# Mutating a nanobody against a guanylate cyclase domain

The nanobody in this series covered a largely hydrophobic surface where a helix lies beside beta strands, with charged side chains at its margins. This surface belongs to a guanylate cyclase domain-containing protein from Verrucomicrobiota. All structures and binding outcomes described here were predicted by computer, and none was measured in an assay.

Target sequence: MSAERKPDLHLEIAHVLFMDVVGFSKLLINDQSEILEQLNQLVRETPHFLEAEAAGKLIRIPVGDGMALVFSNSAKAPVECALEISRALKSYPQIQLRMGVHSGPISG

Starting nanobody: QLQLVESGGGLVQAGGSMRLSCAASGSLSGYVVGWHRQAPGKQRELVAAIAGGGTVYDDSVKGRFTISRDNTKNTVYLQMNSLKVEDTAVYYCAREDFGHPMRVYWGQGTQVTVSS

In silico complex, binder last:
Amino acid sequence: MSAERKPDLHLEIAHVLFMDVVGFSKLLINDQSEILEQLNQLVRETPHFLEAEAAGKLIRIPVGDGMALVFSNSAKAPVECALEISRALKSYPQIQLRMGVHSGPISG
Amino acid sequence: QLQLVESGGGLVQAGGSMRLSCAASGSLSGYVVGWHRQAPGKQRELVAAIAGGGTVYDDSVKGRFTISRDNTKNTVYLQMNSLKVEDTAVYYCAREDFGHPMRVYWGQGTQVTVSS
Repeated sequence: MSAERKPDLHLEIAHVLFMDVVGFSKLLINDQSEILEQLNQLVRETPHFLEAEAAGKLIRIPVGDGMALVFSNSAKAPVECALEISRALKSYPQIQLRMGVHSGPISG
Repeated sequence: QLQLVESGGGLVQAGGSMRLSCAASGSLSGYVVGWHRQAPGKQRELVAAIAGGGTVYDDSVKGRFTISRDNTKNTVYLQMNSLKVEDTAVYYCAREDFGHPMRVYWGQGTQVTVSS
């Protein structure tokens, strides 16, 4: 390295949980709204969502019939949150959800 | 029904190394596959996973533990270096399918005890 000092690089590795509702487009419009409201509620109540939100390390991105959750607090949060959501869904059999997990650098 | 069998646990001195193996009776490709651990009196927590094109680690093990997978042998490994007493726990292998329908399979667990 030359004599020039590098700035402190805080590369944020994003850990993403994405989810969507299976069969969403086939629901009646009122059922679509209710399903999304129920999904938002159950997701917002999970421990790993609450922890990341409290730390200011969570970005929630609505995506069509679902959402993406971008965690920047913990590498394990998407997997742990997905497990929590999977457990909570047993009380909402009308919600047919699928999820996927991705981890990598955020390129703004 | 998928079966997961952990092996490689035991007693090791602090600073030592140990490799855990998890043999699956079926494919691990396309799933979140990883290791969780449960210390006495604590909740089970994720240690390391292979998910969505990459690996993730709990901060407490990053740089010391390495997860890897051999899809031809349906086996996932956890290489644990620079072991600490606080790594003492039962280690569980998991295959997590978050598609539809969702399914999570767990192994029976293998004890890792790190002595000072």

Residues are numbered sequentially along each chain, without an antibody numbering scheme. The nanobody's framework and CDR2 met the target near Ala75 and Lys76, while CDR3 spanned the target's helix at Leu83 and its strand from Leu97 to Val101. Each variant was made from the best design so far, called the parent, and mutations always refer to the nanobody.

## 1. G54D, E96L and M102F

In the nanobody, Gly54 of CDR2 had no stable contact, while in CDR3 Glu96 touched target Leu83 and Met102 lay against target Ser86, Leu89, Leu97, Arg98 and Met99. The variant ranked far lower than the parent. It could not be placed confidently on the target, so the contacts offered no explanation.

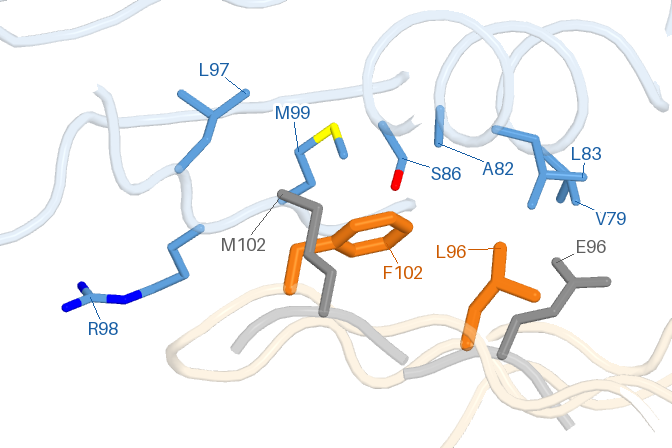
M102F and E96L near target Leu83, Ser86 and Met99, with old side chains in gray, new ones in orange and target residues in blue. Dashes in these pictures mark polar contacts in a single prediction; the text goes by what most predictions agree on, which may be fewer bonds.

## 2. V56A and M102F

Val56 of CDR2 rested on target Ala75, and the nanobody's Met102 bridged the target's helix and strand. Mutating both was predicted to impair binding greatly. No reliable complex emerged, leaving the effects of the smaller alanine and the more rigid phenylalanine unresolved.

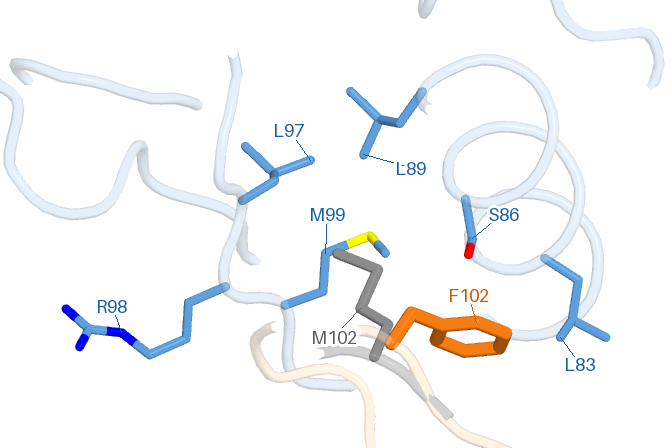
M102F beside target Ser86, Leu89 and Met99.

## 3. G52A, F98L and G99L

Gly52 of CDR2 formed a backbone hydrogen bond with target Val101. In CDR3, Phe98 contacted target Ala82, Leu83 and Met99, also bonding to the Met99 backbone, and Gly99 grazed the strand. This variant came out far behind in the prediction, with its placement uncertain. Replacing glycines may have restricted the loop backbones, or leucine may have filled the ring's space poorly.

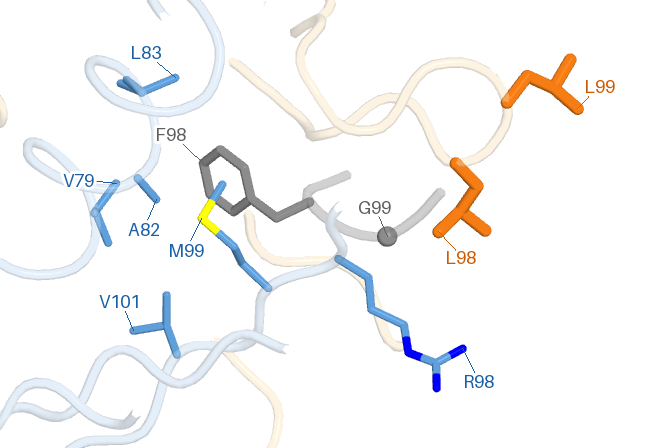
F98L and G99L, overlaid on the parent's pose, near target Ala82, Leu83 and Met99.

## 4. V32W, G52Y and V56M

Val32 of CDR1 touched target Val79 and Val101, while Gly52 and Val56 of CDR2 met target Val101 and Ala75, respectively. The variant was predicted to bind much more weakly and had no dependable binding geometry. All three mutations added bulk, so crowding was a plausible cause.

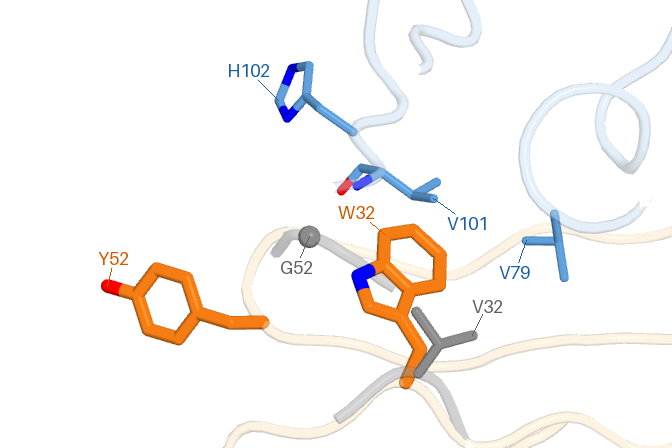
V32W and G52Y, overlaid on the parent's pose, near target Val79, Val101 and His102.

## 5. E96L, H100Y and M102F

Within CDR3, Glu96 touched target Leu83, His100 touched target Val22 and Gln96, and Met102 lay between helix and strand. Together the mutations were predicted to improve binding greatly, and this variant became the parent.

The new Leu96 gave target Leu83 a nonpolar partner. Tyr100 kept the histidine's contacts, reached target Leu97 and Arg98, and hydrogen-bonded to target Gln96. Phe102 settled against target Ala82, Leu83, Ser86 and Met99, and the backbone bond to Met99 passed from the nanobody's Phe98 to its Gly99. The loop probably fitted the hydrophobic surface better as a whole. Since variant 1 also carried E96L and M102F, their value evidently depended on the accompanying residues.

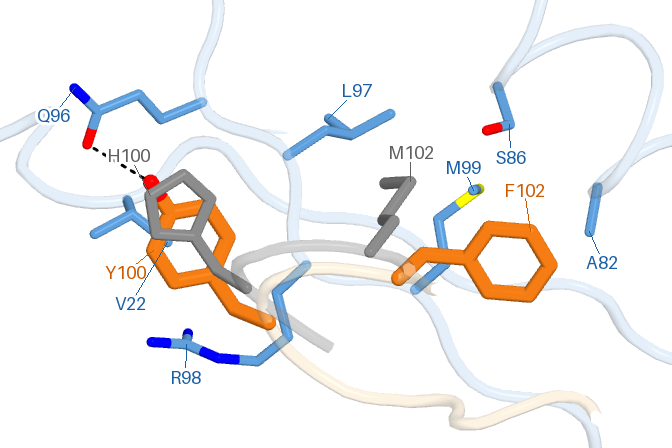
M102F and H100Y among target Val22, Ala82, Ser86, Gln96 and Met99.

## 6. D58W and Y100E

Asp58 of CDR2 formed a salt bridge with target Lys76, and Tyr100 of CDR3 covered target Val22 and Gln96 through Arg98. The variant ranked far below its parent. No trustworthy complex was obtained, but losing both a charge pair and an aromatic contact could account for the result.

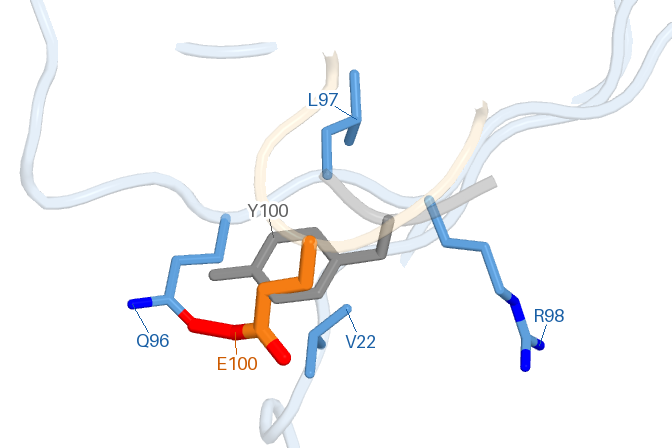
Y100E beside target Val22, Gln96, Leu97 and Arg98.

## 7. D58S, Y100F and F102M

The nanobody's Asp58 paired with target Lys76, its Tyr100 hydrogen-bonded to target Gln96, and its Phe102 lay against the helix. Predicted binding was much weaker, and the orientation was unresolved. Removal of the charge, the tyrosine hydroxyl or the ring at position 102 could each have contributed.

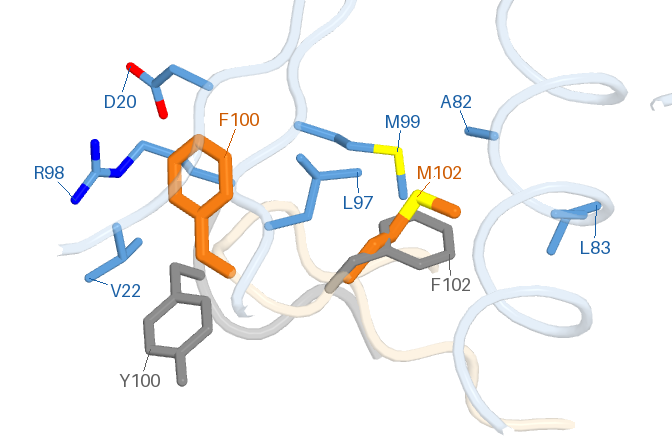
Y100F and F102M, overlaid on the parent's pose, near target Val22, Leu83 and Met99.

## 8. D58Y and V104I

Asp58 of CDR2 faced target Lys76, and Val104 of CDR3 touched target Leu83. The prediction put this variant far behind, without a secure placement. All three variants lacking Asp58 had now fared badly, which suggested that the salt bridge mattered, although each carried other mutations.

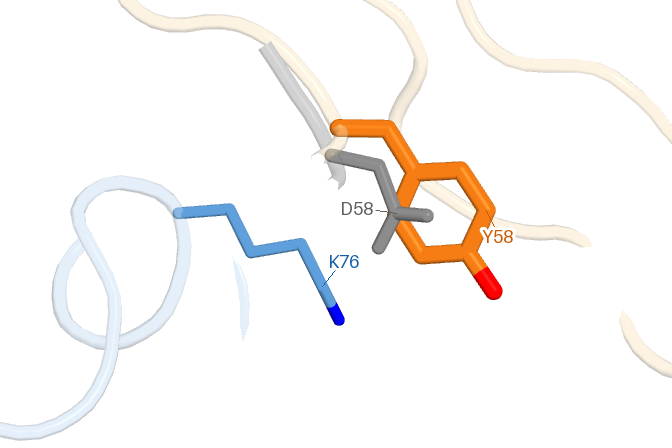
D58Y beside target Lys76.

## 9. L96I and F98R

In CDR3, Leu96 contacted target Leu83, while Phe98 sat against target Ala82, Met99, Gly100 and Val101. The pair of mutations was predicted to impair binding severely. No convincing complex was modelled, but placing arginine's charge in such nonpolar surroundings seemed a likelier cause than exchanging leucine for its isomer.

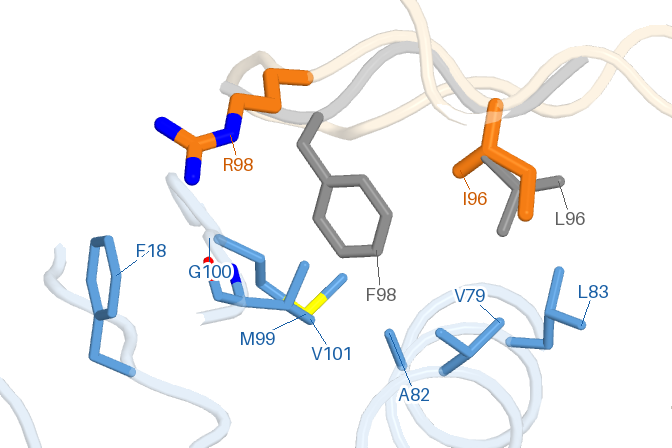
F98R and L96I, overlaid on the parent's pose, near target Ala82, Leu83, Met99 and Val101.

## 10. V56A, Y100H and F102M

The nanobody's Val56 touched target Ala75, its Tyr100 lay between target Val22 and the strand, and its Phe102 met the helix and target Met99. The variant ranked lower than the parent.

Ala56 touched target Ala75 and Lys76. His100, however, lacked the hydrogen bond to target Gln96 and the contacts with Leu97 and Arg98, and Met102 did not engage target Ala82 or Leu83. The backbone bond from the nanobody's Gly99 also disappeared, consistent with a less snugly seated CDR3.

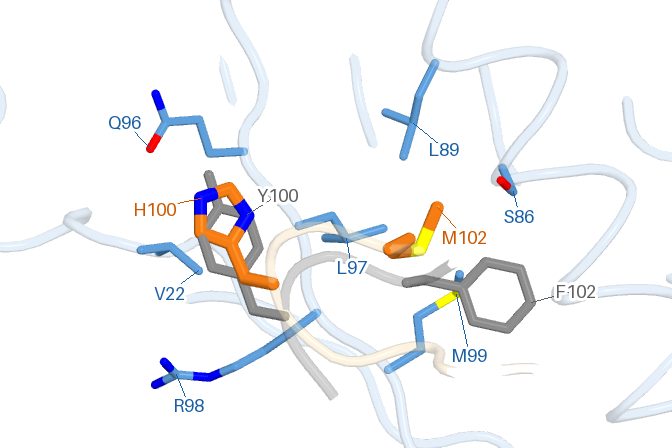
F102M and Y100H near target Val22, Ser86, Leu89, Gln96 and Met99.

## 11. A51M and L96I

Ala51 of CDR2 made no persistent contact in the parent, and Leu96 of CDR3 touched target Leu83. The variant was predicted to bind much more tightly, and both mutations were carried forward.

Met51 reached target Val79, as did the nanobody's Phe98, while Ile96 kept the contact with target Leu83. Better burial of Val79 by the long, nonpolar methionine was a reasonable explanation, though neither mutation was tested alone. The presence of L96I here also strengthened the suspicion against arginine in variant 9.

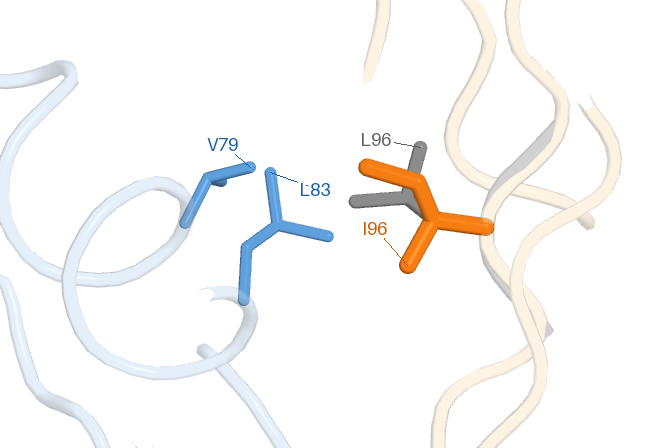
L96I beside target Val79 and Leu83.

## 12. I96V and Y100D

In the new parent, Ile96 leaned on target Leu83, and Tyr100 retained its contacts from target Val22 to the strand. This variant came out far behind in the prediction. The shorter Val96 made no lasting contact, and Asp100 touched only target Arg98, forming a salt bridge. That charge pair apparently could not make up for the lost packing and hydrogen bond.

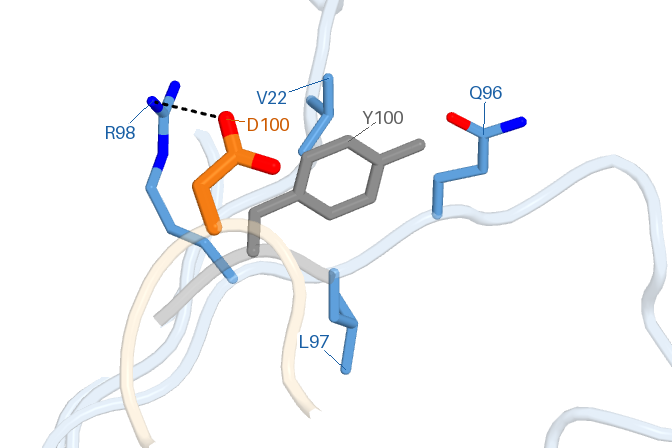
Y100D near target Val22, Gln96 and Arg98.

## 13. V56I, I96V and Y100L

The nanobody's Val56 and Ile96 touched target Ala75 and Leu83, respectively, and its Tyr100 hydrogen-bonded to target Gln96. The mutations were predicted to impair binding. Ile56 added a contact with target Lys76, but Val96 only brushed target Leu83, and Leu100 kept target Val22 alone. Nonpolar character seemed insufficient without the right reach and shape.

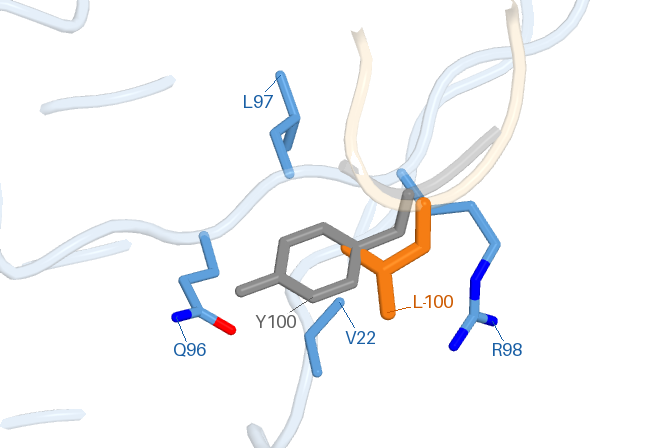
Y100L beside target Val22, Gln96, Leu97 and Arg98.

## 14. I96Y and Y100G

Ile96 of CDR3 met target Leu83, while the Tyr100 ring lay across target Val22 and Gln96 through Arg98. The variant ranked far lower. The nanobody's Tyr96 touched target Val79 and Leu83, its Trp106 reached Leu83, and its Phe102 gained a backbone bond to target Leu97. Its new Gly100, however, scarcely met the strand. Losing the ring at position 100 probably outweighed these gains, although tyrosine at 96 may have had its own cost.

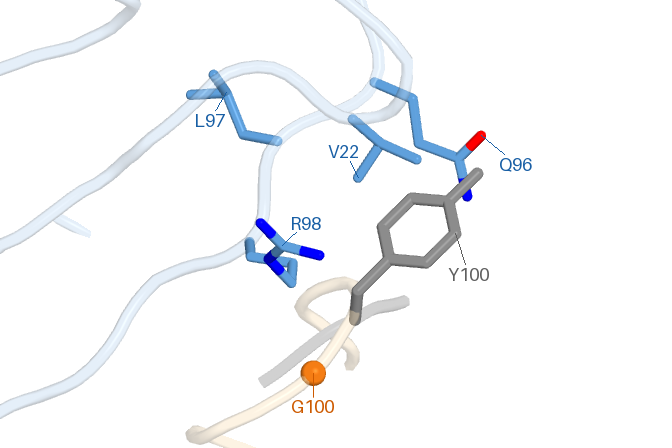
Y100G near target Val22, Gln96, Leu97 and Arg98.

## 15. M51G, Y100G and F102Y

The nanobody's Met51 covered target Val79, its Tyr100 met target Val22 and the strand, and its Phe102 touched target Ala82, Leu83, Ser86 and Met99. Much weaker binding was predicted, with no well-defined complex. The glycines removed packing surface, and the added hydroxyl may have suited the mostly nonpolar site poorly.

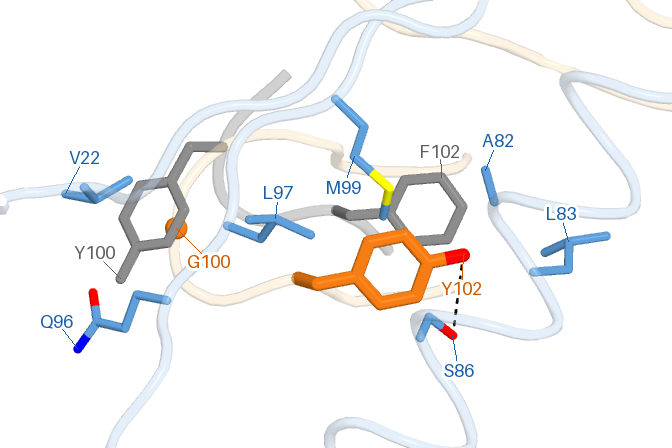
F102Y and Y100G among target Val22, Ala82, Leu83, Gln96 and Met99.

## 16. F98Y, Y100R and F102Y

Phe98 and Phe102 of CDR3 both contacted target Ala82 and Met99, and Tyr100 lay against target Arg98. The variant ranked far below the parent and could not be positioned reliably. Burial of the new hydroxyls, or repulsion between the new arginine and target Arg98, may have been responsible.

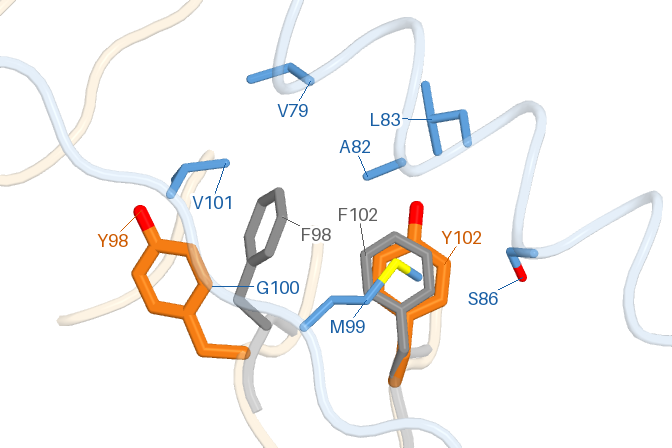
F98Y and F102Y, overlaid on the parent's pose, near target Val79, Ala82, Leu83 and Met99.

## What the predictions favor

The best design was variant 11, which carried A51M, E96I, H100Y and M102F relative to the start. It ranked far higher than the starting nanobody, and its interface was modelled with confidence.

Final nanobody: QLQLVESGGGLVQAGGSMRLSCAASGSLSGYVVGWHRQAPGKQRELVAAIMGGGTVYDDSVKGRFTISRDNTKNTVYLQMNSLKVEDTAVYYCARIDFGYPFRVYWGQGTQVTVSS

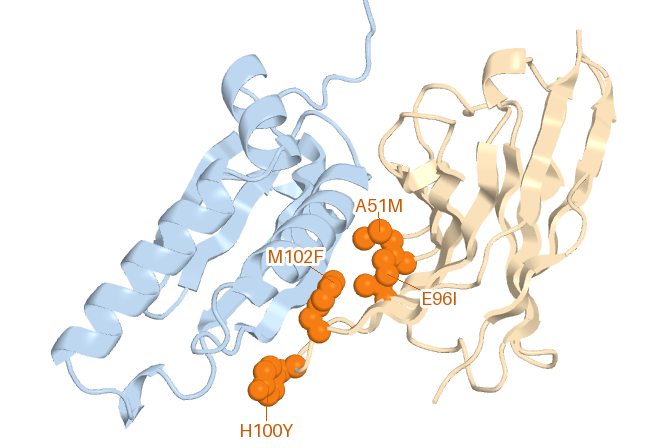
The final complex, with the target in pale blue, the nanobody in pale orange and side chains that differ from the start as orange spheres.

The predictions favored nonpolar cover for the target helix. The nanobody's Leu46 and Met51 supplied it at target Val79, and its Ile96 and Val104, joined by His36, did so at target Leu83. In CDR3, Phe98 and Phe102 bridged helix and strand, Gly99 made a backbone hydrogen bond with target Met99, and Tyr100 combined broad aromatic packing with a hydrogen bond to target Gln96. In CDR2, acidic Asp58 complemented target Lys76.

Because mutations always came in groups, preferences at single positions remain inferences. With that caution, the predictions favored keeping the nanobody's aspartate at 58 and tyrosine at 100, and avoiding a shorter side chain at 96, charge or hydroxyl groups in place of the phenylalanines at 98 and 102, and extra bulk at the glycines in positions 52 and 99.